# A minibinder for a fungal DUF2241 protein

The target is a DUF2241 domain-containing protein from the saccharomyceta group of fungi, and the binder is an 84-residue miniprotein.

Target sequence: MSKSNQKQAPGETSLTKLLATLQPILHSETYIFLTIPPSHPSFGDLATLHASLQPKMLFHEREGLTVITTPALASAAGFEKDKDYVFECKMITLTVHSSLEAVGLTAVFSKALTEKNVSANVVSGFYHDHIFVPVGKEDVAVRVLEEVQQEALARTKAEVEAEA

Starting binder sequence: GRRPMKVLLSIEIADLGRLFRMIEAAPEDPPENVIFMADEDDRADDGLPIMRGWVEYANEAQAERLAARVRRELPDVPMTVVPN

Predicted complex (target, then binder):
């Protein structure tokens, strides 16, 4: 009876346990956000776009197709920095299993990063959440996320001890 | 109904182009979102990564129309329809 069945705010307890298992993984590749407007000759030719851009992520938006790829691939495909693509960034993958319905997870990351003046785009993938931060801010961002994990772990341990 | 829905798919790149053509062939059912990410650790027989993601629609009828077409034309593609 001292576990899981106590009358706590369920989202708060579940979120703390998820955060306690967090492990940020920093990828070495640099990414950018590229926009391919509907008027572009390659729009709608996904096979050619994939071959040239090797998209990490695709979004369909009213303004066109947003692609996360590398600056080298974007430039080689004829796209221009600061016109077609922006936001040179690093990707941090969070080991916590993505919950497309998890309430509060993104808010915790965003608040923590904002407090350290780190801009971030948080994207929920199929399996994991990913955080894109500006090049040069990745080490601070990883430390912030590790601190979030350590605080959640300490809180989880305190809850277990209080119930023992 | 009027409940936003996601059509979740794990799809080879070769089939993703066909999926986009299905979407474009149904202008009466414009998606709210189309998002796919490459899973670099899970590759098809051609060595290209599996793309995992979803197509989001404003309501169940739109989502089920796409799902029915995927089941018919791409029967081997894993697919689940869920609410937002």
């Amino acid at each position: 009876m001292s576990k899981s069945n106590q009358k706590q705010a369920p989202g708060e307890t579940s979120l703390t346990k998820l955060l306690a298992t967090l492990q940020p993984i920093l990828h070495s590749e640099t990414y950018i956000f590229l926009t391919i407007p509907p008027s572009h000759p390659s729009f709608g030719d996904l096979a050619t776009l994939h071959a040239s851009l090797q998209p990490k992520m695709l979004f369909h938006e009213r303004e066109g197709l947003t692609v996360i790829t590398t600056p080298a691939l974007a430039s080689a495909a004829g796209f221009e920095k600061d016109k077609d693509y922006v936001f040179e960034c690093k990707m941090i993958t969070l080991t916590v299993h993505s919950s497309l319905e998890a309430v509060g997870l993104t808010a915790v990351f965003s608040k923590a990063l904002t407090e350290k003046n780190v801009s971030a785009n948080v994207v929920s993938g199929f399996y994991h959440d990913h955080i894109f931060v500006p090049v040069g801010k990745e080490d601070v961002a990883v430390r912030v996320l590790e601190e979030v994990q350590q605080e959640a772990l300490a809180r989880t341990k305190a809850e277990v001890e209080a119930e023992a | 109904g009027r409940r936003p829905m996601k059509v979740l798919l794990s799809i080879e790149i070769a089939d993703l182009g066909r999926l986009f053509r299905m979407i474009e062939a149904a202008p009466e059912d414009p998606p709210e979102n189309v998002i796919f990410m490459a899973d670099e650790d899970d590759r098809a027989d051609d060595g290209l990564p599996i793309m995992r993601g979803w197509v989001e629609y404003a309501n169940e009828a739109q989502a089920e129309r796409l799902a029915a077409r995927v089941r018919r034309e791409l029967p081997d593609v894993p697919m689940t329809v869920v609410p937002n």

The site on the target includes a helical patch bearing L46, A47 and H50, a strand running from K56 to H60, and a loop carrying the aromatic residues F126 and Y127. All structures and outcomes here are computed predictions rather than measurements. Each step modifies the current lead, initially the starting design, which cannot be placed reliably on the target.

## Step 1: L8K+L16K+D39N

If L8K+L16K+D39N were made, binding would probably be compromised. Neither design has a dependable binding geometry, so contacts cannot explain the difference, although trading two leucines for lysines may sacrifice useful hydrophobic surface.

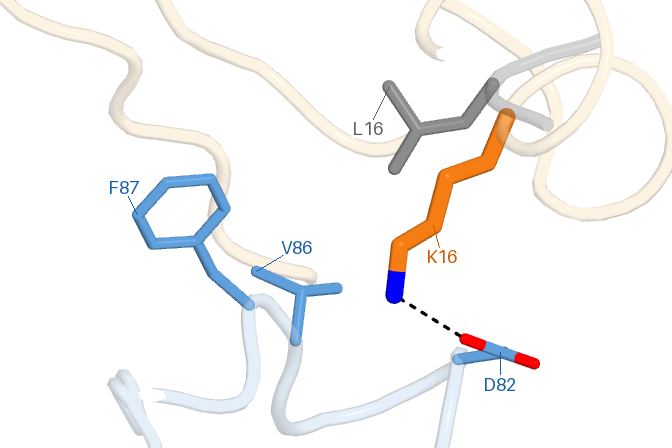
L16K near target D82, V86 and F87, with the old binder overlaid on the new pose (old side chain gray, new orange, target residues blue). Each close-up shows one of several predicted models, with close polar atoms joined by dashes; the text follows the consensus of the predictions, so the two can differ.

## Step 2: I13E+F20D+R52K

The predicted verdict on I13E+F20D+R52K is an impaired binder. Again there are no trustworthy contacts to compare. Two hydrophobic side chains on the binder's first helix become carboxylates, which are costly to bury, but their effect cannot be separated from that of R52K.

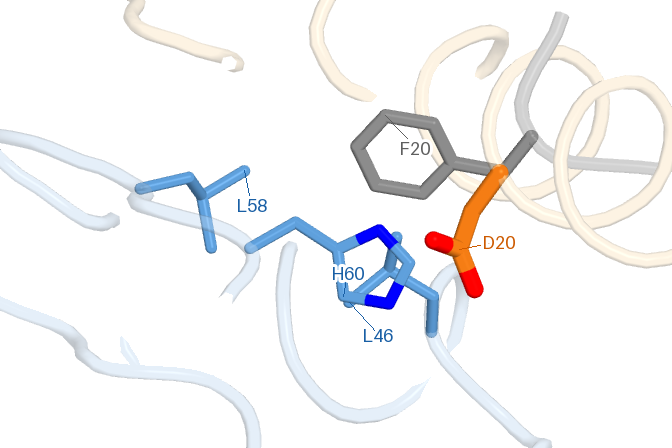
F20D beside target L46, L58 and H60.

## Step 3: M37E

One would expect the M37E variant to bind more tightly than the starting design. The binder now settles into a defined position. On its second strand, E37 forms a salt bridge with target K56, rests against target M57, and hydrogen-bonds to target H130 and the backbone of target F126. A carboxylate plausibly satisfies polar groups that methionine cannot. This variant becomes the current lead.

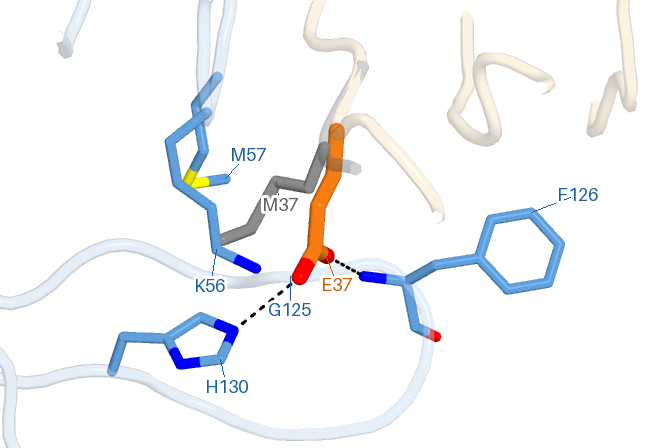
M37E among target K56, M57, G125, F126 and H130.

## Step 4: I13Q+L48T+P49T

Given I13Q+L48T+P49T, the variant is expected to fall far short of the current lead. In the lead, binder I13 lies against target L46, A47 and H50, while the binder's loop residues L48 and P49 meet target A47 and H50, respectively. With all three made polar, placement becomes uncertain, suggesting that the helical patch prefers nonpolar partners.

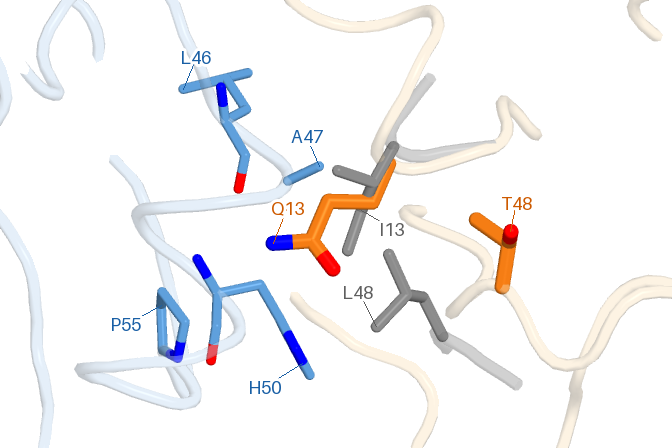
I13Q and L48T, overlaid on the earlier pose, with target L46, A47, H50 and P55.

## Step 5: I13A+E24A+E37I

What I13A+E24A+E37I produces is much weaker predicted binding. Alanine shortens the binder's reach toward the helical patch at position 13 and removes the group at 24 that hydrogen-bonds to target H60. Isoleucine cannot reproduce the polar bonds of binder E37. No reliable complex remains, and any of these losses could contribute.

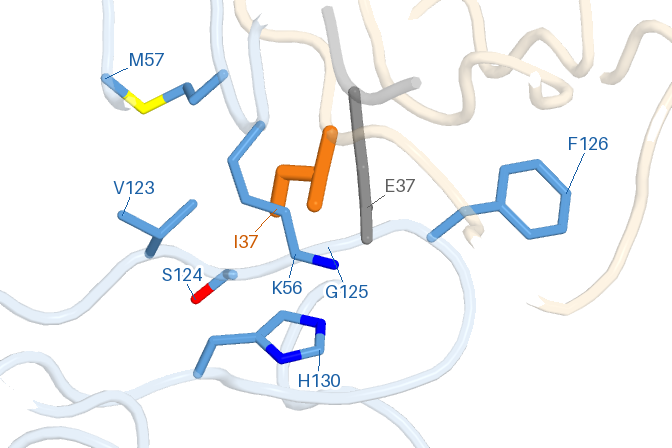
E37I with target K56, M57, F126 and H130 among its neighbors.

## Step 6: N33R

If N33R were made, binding would probably be severely compromised. N33, on the binder's second strand, has no persistent target partner, yet the arginine variant cannot be positioned with confidence. The contacts do not explain this loss.

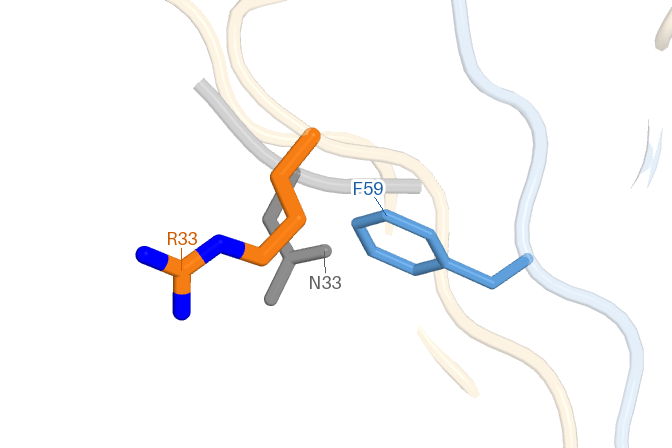
N33R near target F59.

## Step 7: R3H+I35V+E40I

For R3H+I35V+E40I, the computed verdict is a greatly impaired binder. In the lead, binder I35 sits against target M57 and F59. In the binder's loops, E40 only grazes target P55 and R3 has no regular partner. The variant's orientation is unresolved. Valine may fill the space at 35 less well, but that substitution is not tested alone.

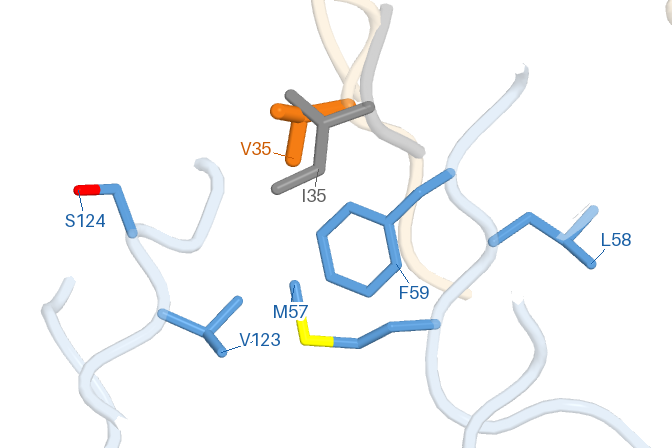
I35V, overlaid on the earlier pose, with target M57, L58, F59, V123 and S124.

## Step 8: R52L

One would expect R52L to bind far more weakly than the current lead. R52, on the binder's third strand, lies against target F126 and Y127, whereas the leucine variant has no assured placement. Arginine's long chain and flat, charged tip suit aromatic rings, and leucine probably cannot match that fit.

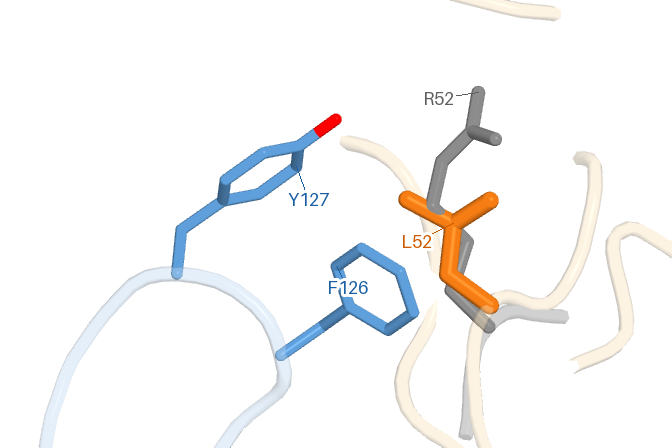
R52L beside target F126 and Y127.

## Step 9: G17Q

Given G17Q, the variant is expected to surpass the current lead by a wide margin. Glycine, in the binder's first helix, only brushes target L46. Glutamine rests against that leucine and hydrogen-bonds to the backbone of target D45 and L46. These bonds probably anchor the helix, which may also be steadier without a glycine. The current lead now carries G17Q+M37E.

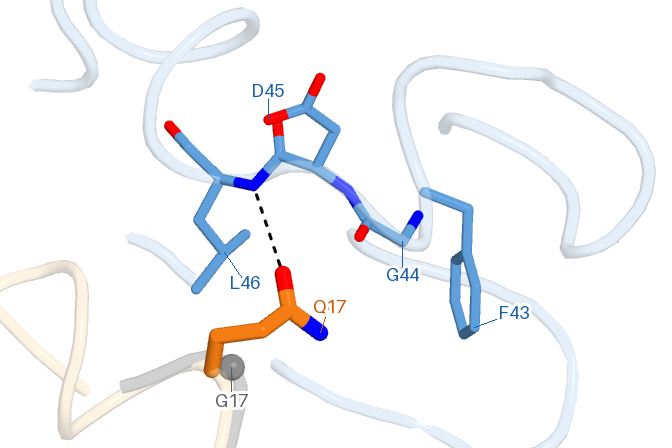
G17Q with target F43, G44, D45 and L46.

## Step 10: Q17H

Q17H produces much weaker predicted binding. The glutamine's bonds to target D45 and L46 give way to an uncertain arrangement. Histidine can also form hydrogen bonds, but its rigid ring presumably cannot present them where the flexible amide does.

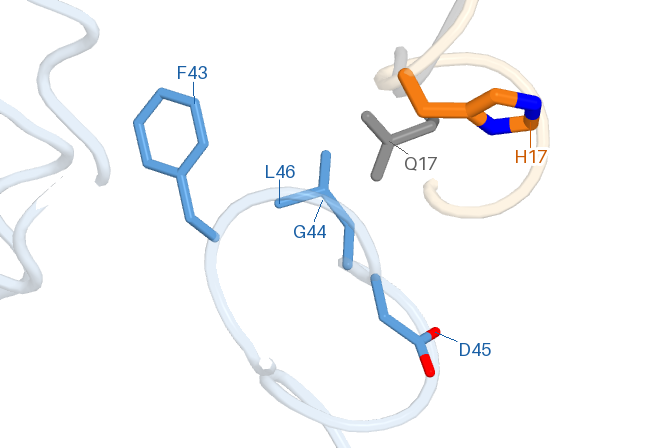
Q17H, overlaid on the earlier pose, with target F43, G44, D45 and L46.

## Step 11: R2N

If R2N were made, binding would probably be essentially untouched. Neither side chain engages the target consistently from this loop near the binder's amino terminus. The lead keeps R2.

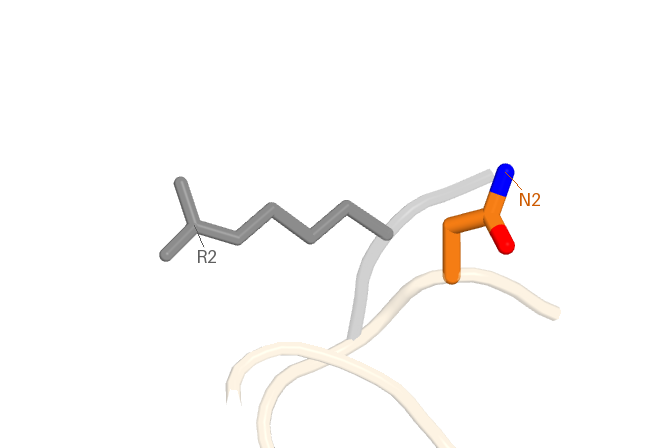
R2N, with no target residue close enough to draw.

## Step 12: N33R

On the current lead, the predicted verdict for N33R is a roughly equivalent binder. Neither asparagine nor arginine makes a lasting target contact. The only difference from step 6 is binder Q17, so a better-anchored interface may tolerate a change that a marginal one cannot. The lead keeps N33.

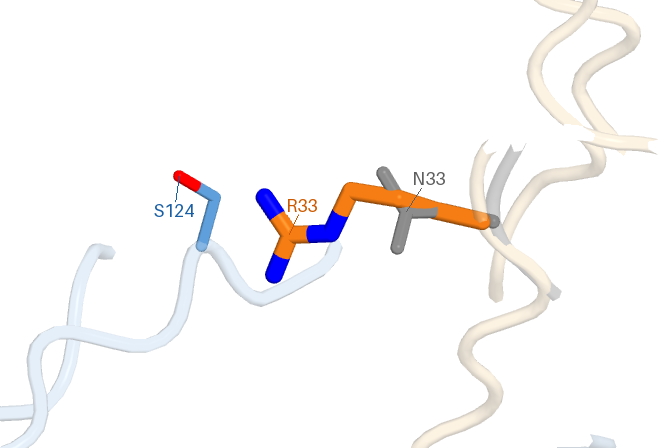
N33R near target S124.

## Step 13: E12S+E56L+V82K

One would expect E12S+E56L+V82K to bind more tightly than the current lead. These binder positions, in a loop and the third and fourth strands, have no stable target contact before or after. Elsewhere, binder L8 gains contact with target F126, and binder W54 exchanges contact with target G125 for a hydrogen bond to the backbone of target S124. The benefit appears indirect and cannot be assigned to one substitution. All three are carried forward.

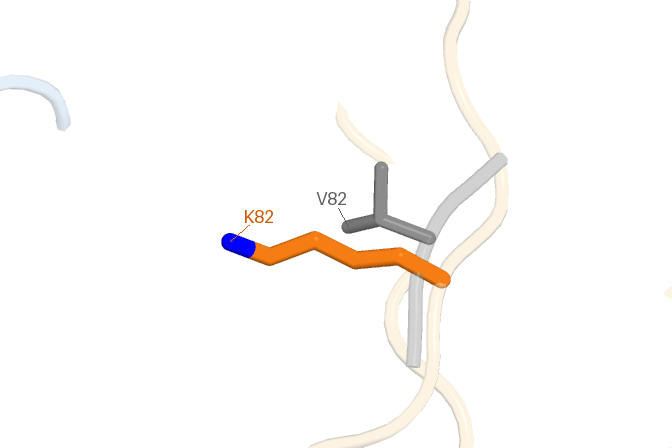
V82K, with no target residue within drawing distance.

## Step 14: R2D

Given R2D, the variant is expected to roughly equal the current lead. Binder position 2 stays out of the interface, which probably explains why even reversing its charge matters little. The substitution is not retained.

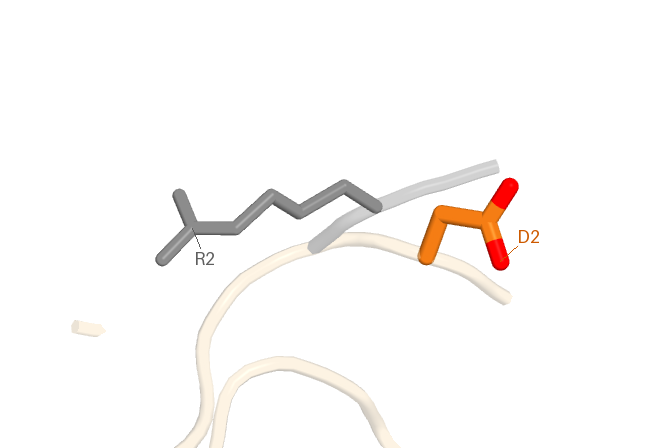
R2D, with no target residue near enough to show.

## Step 15: L16R+E24Q+R52M

What L16R+E24Q+R52M produces is far weaker modelled binding. In the lead, binder L16 touches target L46, binder E24 hydrogen-bonds to target H60, and binder R52 meets target F126 and Y127. The variant no longer docks convincingly. A charge beside the leucine, an altered partner for the histidine, or the loss of arginine at the rings could each be responsible.

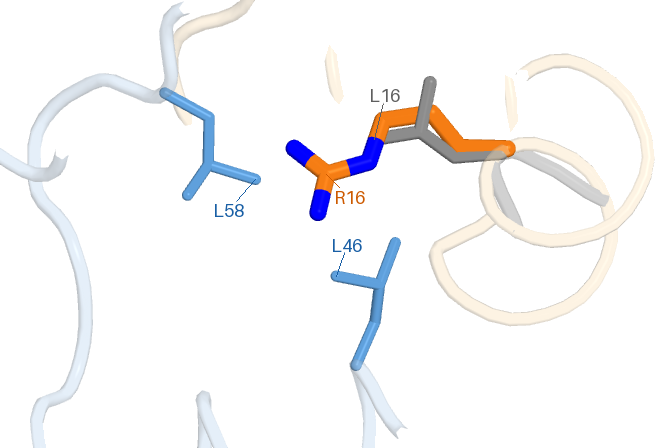
L16R, overlaid on the earlier pose, with target L46 and L58.

## The final design: E12S+G17Q+M37E+E56L+V82K

The variant from step 13 ranks highest, with a confidently modelled interface and far better predicted binding than the start.

Final binder sequence: GRRPMKVLLSISIADLQRLFRMIEAAPEDPPENVIFEADEDDRADDGLPIMRGWVLYANEAQAERLAARVRRELPDVPMTVKPN

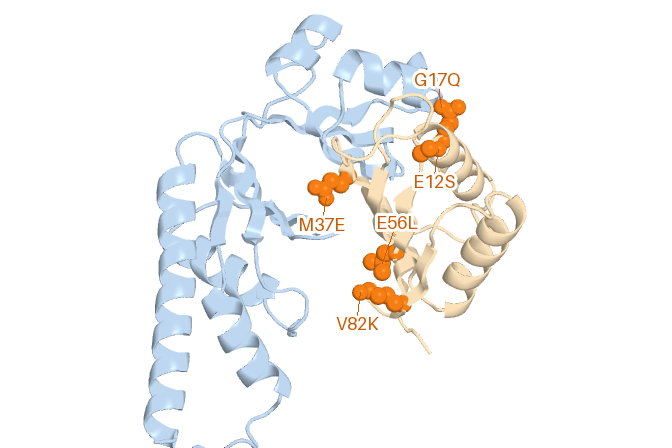
The final complex, with the target pale blue, the binder pale orange, and side chains that differ from the start as orange spheres.

## What the target wants from a binder

The predictions favor a binder that pairs a strand with the target's own: binder V34, F36 and A38 form backbone hydrogen bonds with target H60, L58 and K56, respectively. Nonpolar side chains flank this pairing. Binder I13, L16 and F20 gather around target L46, binder L48 and P49 cover target A47 and H50, and binder I35, M51 and L8 meet target F59, L58 and F126.

Single substitutions give the clearest preferences. The predictions favor glutamine at binder position 17, to reach the backbone of target D45 and L46, and arginine at 52, against target F126 and Y127. They also favor glutamate at 37, whose hydrogen bonds to target F126 and H130 persist in the final model although its salt bridge does not. Binder E24 adds a bond to target H60, but its value is never isolated.

The predictions disfavor glycine or histidine at binder position 17, methionine at 37 and leucine at 52. Combined substitutions also argue, less directly, against making the nonpolar contacts smaller, polar or charged. Position 2 appears permissive, but other positions outside the interface can matter, and their effect may depend on the rest of the design.